# Fitting a minibinder to a helical patch on ArsD

A protein surface made of small side chains, scattered hydrophobic groups and polar atoms poses an awkward chemical problem: a binder has to cover the greasy parts without crowding them or leaving buried polar groups unpaired. Here that surface belonged to ArsD, the arsenical resistance operon trans-acting repressor from Desulfurivibrio, and the binder had 80 residues. Nothing was measured; all structures and outcomes were computed.

Target sequence: MPKKMEIFDPAMCCSTGICGPSVDPALVRFAADLQWLRQKGVEVRRYNLSQEPAAFAENQLVRDKLATDSTSCLPLILVNGVLKSTAGYPTRQQLAEMAQVSYDPAHDAPPASPETAPTLASLPLAGDKSNGGEQCC

Starting binder: SLRRYLAEAVLDIYRNNPEVHHEKDVDRRMRMIIRLIIREARRAGYSERDIRRMVRIIRESFRLAPGGNIYIVVVLILYN

Folding the sequences together gives this model.
């Protein structure tokens, strides 16, 4: 069955985990985990509040969470339109559980070394983060 | 559309005007944004009727956004 995961990020978050002069290892790890999900066949879409406000406006669940909790509820993670997570970046195993994909700790565990994760400013995937200038941080 | 123009204009004003960005009083920030929107919309050729509608949309969006959060205001402009 096709799975679509949508992540609604706060305005100050870059999808690469690189925000201004520093690198947030948790966000770098999360970006790598999402890429792993894509390799498992999950369609993953990320939206940043400052760069893609229309995506937030188009989703009633997201609008309702913002009206109730303000931006402290972000990130929001939805799978096939169903809310699965608020205000945190789940582990790879948790992401696999919510997307209902197999997880084998022997082969799927994230790299132990941050050096194997994409840590270079080389790439936010696609140019969808490049036009915000310094908005990520 | 009117709503897309308004949402982009509000966000541009917030990003490009430090006095608006740094204003902590929500009502004062809203009034600064309204004043700038009126000026820019007139330059862009919008009718006075459309400008009155823009002001009404801004006021309602600020009223509904928790703490007047500018990004939530922009989301509400696009929805309403």
């Amino acid at each position: 069955m096709p799975k679509k995961m949508e992540i609604f990020d706060p305005a100050m978050c870059c999808s690469t985990g690189i925000c201004g002069p520093s690198v947030d290892p948790a966000l770098v790890r999360f970006a790598a985990d999402l890429q792993w999900l894509r390799q498992k066949g999950v369609e993953v879409r990320r939206y940043n509040l400052s760069q893609e406000p229309a995506a937030f406006a188009e989703n009633q669940l997201v609008r309702d969470k913002l009206a109730t909790d303000s931006t402290s509820c972000l990130p929001l993670i939805l799978v096939n339109g169903v809310l699965k997570s608020t205000a945190g970046y789940p582990t790879r195993q948790q992401l696999a559980e919510m997307a209902q994909v197999s997880y084998d700790p022997a082969h799927d565990a994230p790299p132990a070394s941050p050096e194997t994760a994409p840590t270079l400013a080389s790439l936010p995937l696609a140019g969808d983060k490049s036009n915000g200038g310094e908005q990520c941080c | 559309s009117l709503r897309r123009y308004l949402a982009e204009a509000v966000l541009d004003i917030y990003r490009n005007n430090p006095e608006v960005h740094h204003e902590k009083d929500v009502d004062r920030r809203m009034r600064m944004i309204i004043r700038l929107i009126i000026r820019e919309a007139r330059r862009a050729g919008y009718s006075e009727r459309d400008i009155r509608r823009m002001v009404r949309i801004i006021r309602e969006s600020f009223r509904l956004a928790p703490g007047g959060n500018i990004y939530i205001v922009v989301v509400l402009i696009l929805y309403n």

The binder met the target mainly through its fifth helix, with further contacts from a loop and its first helix. Each round tested one mutation against the reference, the best design up to that point.

## 1. V to I at position 74

Binder V74, in helix 5, rested on target P53. Computationally, the isoleucine version bound less well than the reference and was dropped. I74 still touched P53, so the extra carbon found no new partner; the contacts did not explain the loss.

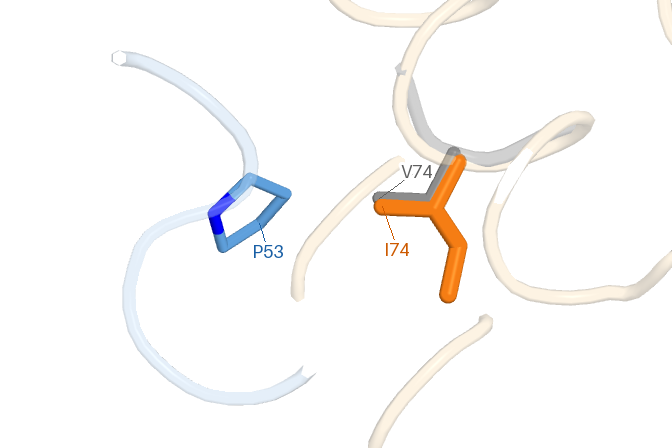
V to I at position 74 beside target P53, with the old side chain gray, the new one orange and target residues blue. Dashes in these pictures mark polar contacts in a single prediction; the text goes by what most predictions agree on, which may be fewer bonds.

## 2. I to L at position 72

Binder I72, also in helix 5, lay against target L66, S70 and T71. With leucine, recognition of the target was predicted to deteriorate sharply. No reliable bound arrangement emerged. Since these residues are isomers, shape was the likely issue: leucine branches one carbon farther from the backbone.

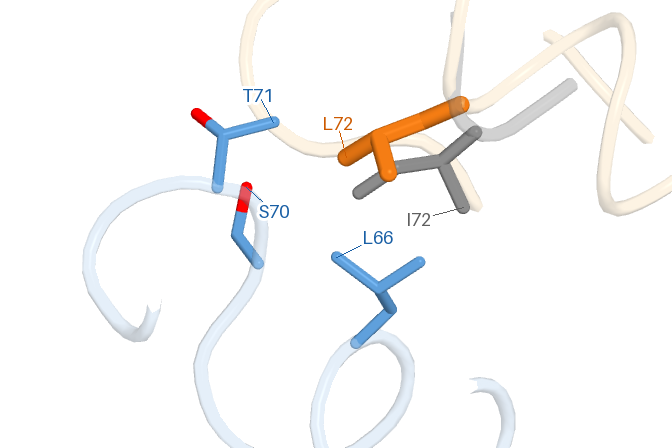
I to L at position 72, with target L66, S70 and T71.

## 3. L to Q at position 11

Binder L11, in helix 1, only grazed target S50. Predicted affinity improved with glutamine, and this design became the reference. Q11 formed a hydrogen bond to the backbone of S50, suggesting that an amide suited this loop better than a hydrocarbon that could not pair with it.

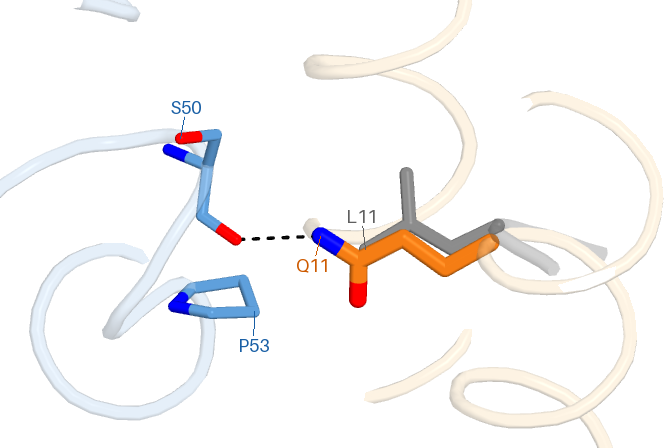
L to Q at position 11, with target S50 and P53.

## 4. V to I at position 75

Binder V75 nestled against target P53, F56 and A57. The isoleucine variant compared unfavorably with the reference in computed binding. I75 kept F56 and A57 but traded P53 for L49, perhaps because the longer side chain could not sit where valine had.

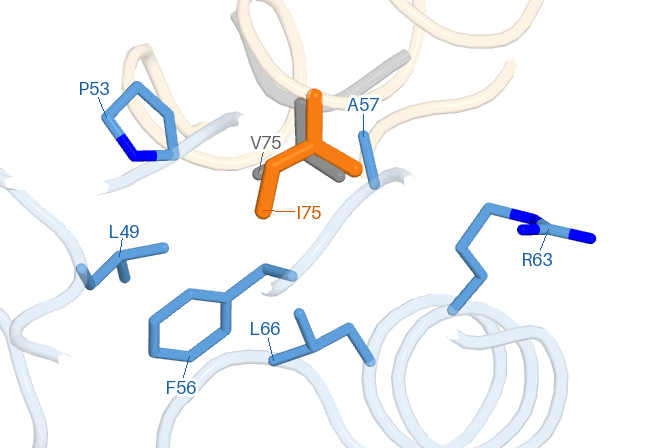
V to I at position 75, with target L49, P53, F56, A57, R63 and L66.

## 5. P to F at position 66

P66, in a binder loop, leaned on target A67 and S70. Phenylalanine was predicted to weaken recognition greatly. F66 retained only S70. Proline's compact ring restrains the backbone, and losing that restraint may have unsettled the loop.

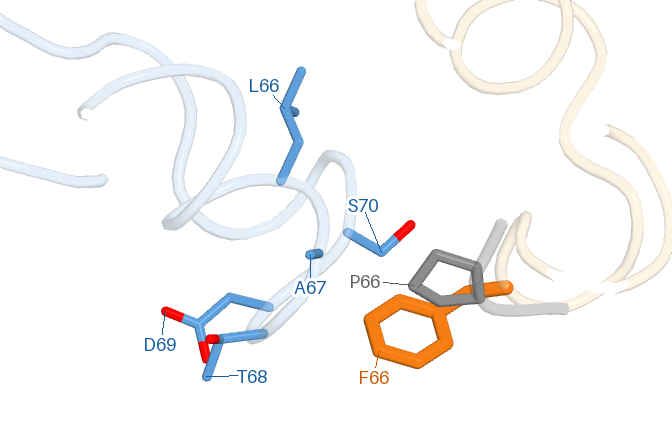
P to F at position 66, with target residues L66 through S70.

## 6. Y to W at position 71

Binder Y71 covered target A11, L49 and S50. Modelled affinity was severely compromised by tryptophan. W71 touched the same residues, but binder Q11 lost its hydrogen bond to S50. The larger ring may have disturbed the fit around that loop.

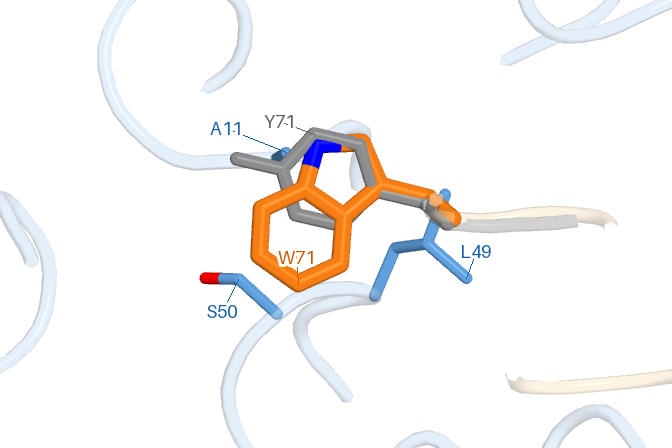
Y to W at position 71, with target A11, L49 and S50.

## 7. L to F at position 76

Binder L76, in helix 5, had no persistent contact with the target. Computationally, the phenylalanine version bound better, and it took over as the reference, keeping Q11.

F76 reached target R63 and A67, and binder V75 gained contact with target L66, although binder R15 lost its hydrogen bond to the S50 backbone. The ring probably bridged a gap, offering a flat face to the arginine side chain and the alanine methyl.

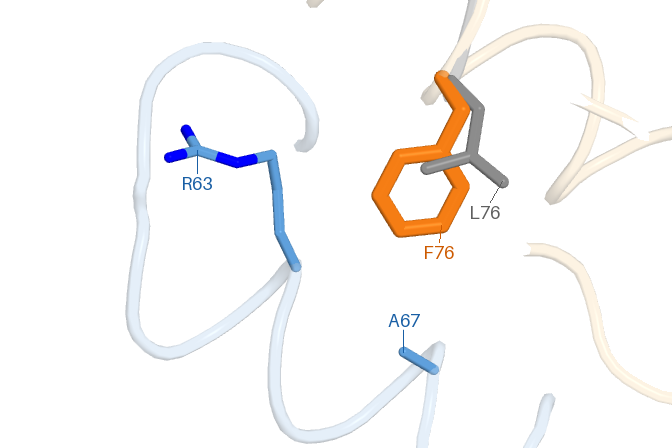
L to F at position 76, with target R63 and A67.

## 8. I to V at position 72

Binder I72 still contacted target L66, S70 and T71. With valine, recognition was predicted to stay about the same, so the reference kept isoleucine. V72 held L66 and S70 but let go of T71. Both residues branch at the beta carbon, which seemed to matter more than reach.

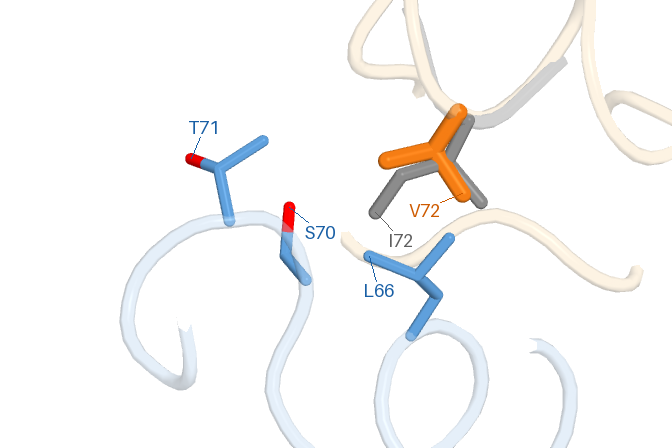
I to V at position 72, with target L66, S70 and T71.

## 9. I to F at position 72

This mutation put an aromatic ring in place of the isoleucine seated on target L66, S70 and T71. Predicted affinity fell steeply, and the binder had no dependable placement on the target. The ring was plausibly too bulky for that seat.

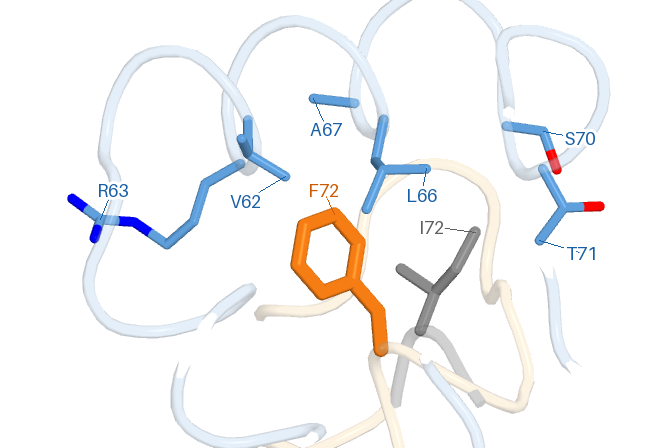
I to F at position 72, with target V62, R63, L66, A67, S70 and T71.

## 10. V to Y at position 74

Binder V74 had kept its contact with target P53. In the calculations, the tyrosine variant bound less well than the reference. Y74 merely brushed P53, and the bond from binder Q11 to target S50 disappeared. Aromatic rings often stack well on proline, but this one apparently lacked the geometry.

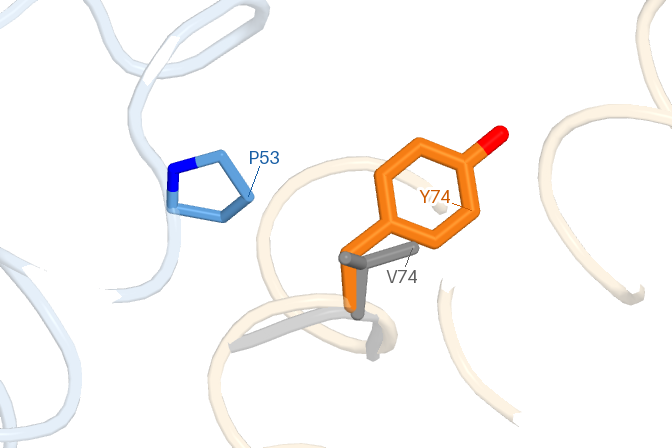
V to Y at position 74, with target P53.

## 11. V to N at position 74

Here a small amide replaced the valine resting on target P53. Recognition was predicted to decline. N74 made no lasting target contact, and binder Q11 again lost its hydrogen bond. A polar group was probably a poor partner for proline's hydrocarbon ring.

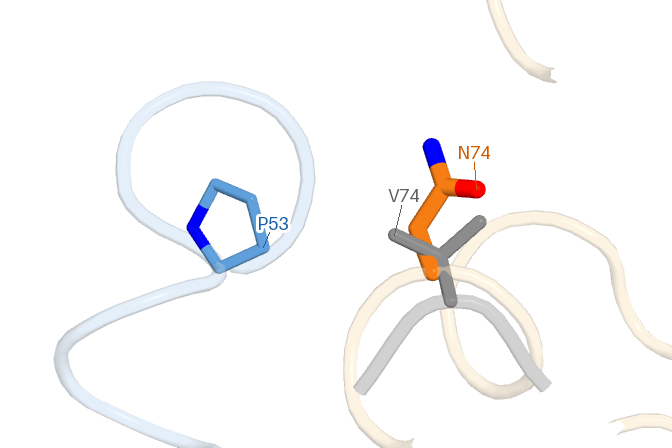
V to N at position 74, with target P53.

## 12. P to D at position 66

In the current reference, binder P66 touched target L66 as well as A67 and S70. Computed affinity was far lower with aspartate. D66 scarcely reached S70, and the bond from binder Q11 was lost. With two such different replacements faring badly, proline's own shape and rigidity looked important.

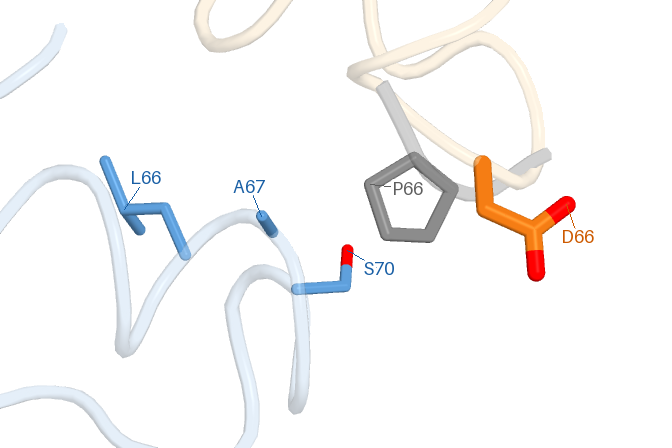
P to D at position 66, with target L66, A67 and S70.

## 13. Y to A at position 79

Binder Y79, near the chain's end, lay against target R63. Computationally, the alanine version bound better and became the reference, retaining Q11 and F76. A79 contacted target A57 instead. With binder F76 already on R63, the tyrosine may have been dispensable, and a methyl group may have let the helix settle more comfortably.

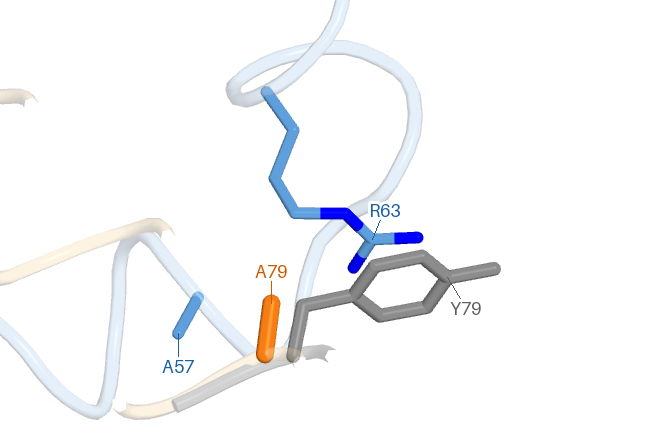
Y to A at position 79, with target A57 and R63.

## 14. L to Y at position 78

Binder L78 sat over target P53 and A54. Tyrosine was predicted to impair recognition. Y78 had the same partners, so the added bulk brought no new ones, and the contacts left the decline unexplained.

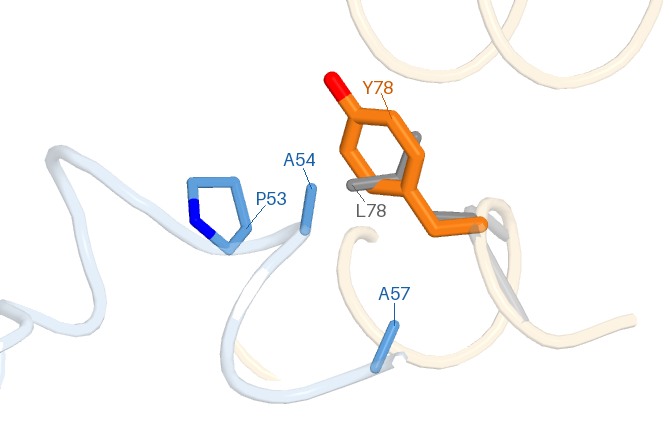
L to Y at position 78, with target P53, A54 and A57.

## 15. I to Q at position 72

This mutation placed an amide where binder I72 met target L66, S70 and T71. Modelled affinity dropped heavily.

Q72 hydrogen-bonded to S70 and to the backbone of L66 while lying against S70 and T71, and binder F76 gained target L66. However, binder P66 came away from A67 and S70, and Q11 lost its bond to S50. The new hydrogen bonds apparently could not repay the disturbed packing and the cost of stripping water from an amide.

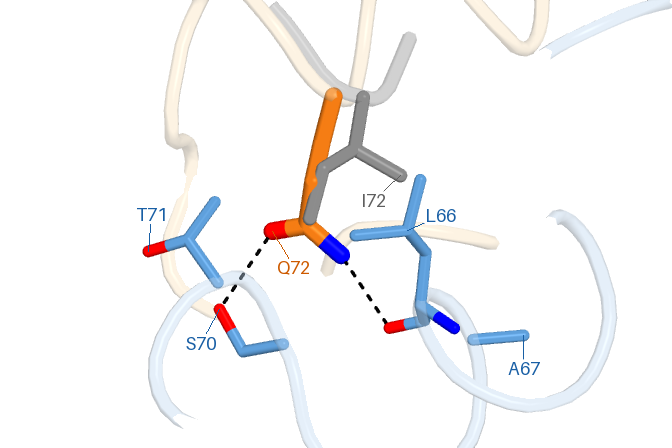
I to Q at position 72, with target L66, A67, S70 and T71.

## 16. L to F at position 78

Binder L78 still covered target P53 and A54. The phenylalanine variant was computed to bind less well than the reference. F78 kept both contacts, as tyrosine had. The hydroxyl was therefore unlikely to have been the whole problem; this spot seemed to prefer an aliphatic shape.

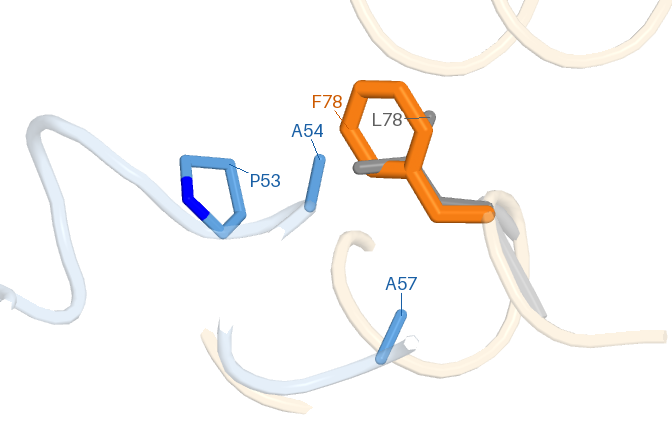
L to F at position 78, with target P53, A54 and A57.

## What the target wants

The best design came from round 13 and carried L to Q at position 11, L to F at position 76 and Y to A at position 79. It was predicted to bind far better than the starting design, with a confidently modelled interface.

Final binder: SLRRYLAEAVQDIYRNNPEVHHEKDVDRRMRMIIRLIIREARRAGYSERDIRRMVRIIRESFRLAPGGNIYIVVVFILAN

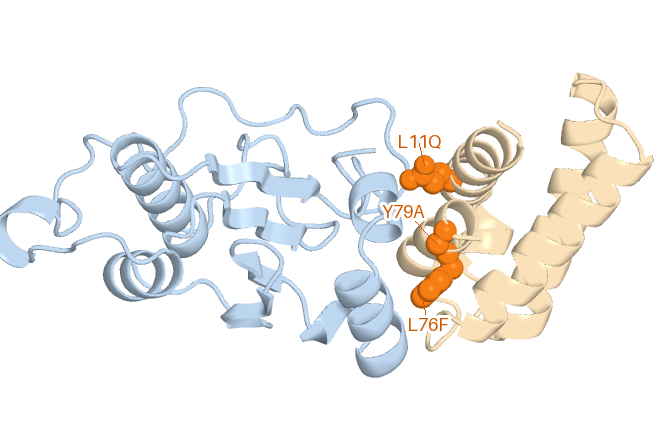
The final complex, with the target pale blue, the binder pale orange and the side chains changed from the start as orange spheres.

The predictions favored a closely fitted, mostly hydrophobic face on binder helix 5. Position 72 needed a beta-branched residue, isoleucine or valine, against target L66 and S70. Valines at 74 and 75 and leucine at 78 suited the patch around target P53. Aromatic rings served at 71, as tyrosine, and at 76, where phenylalanine reached target R63 and A67, while alanine was preferred to tyrosine at 79. Outside that helix, the predictions favored proline at 66 and a glutamine at 11 that could pair with the target's S50 backbone.

They argued against enlarging binder residues 71, 74, 75 or 78, replacing P66, putting leucine or a ring at 72, and introducing amides at 72 or 74. Added bulk or polarity helped only where the original side chain had made little or no contact.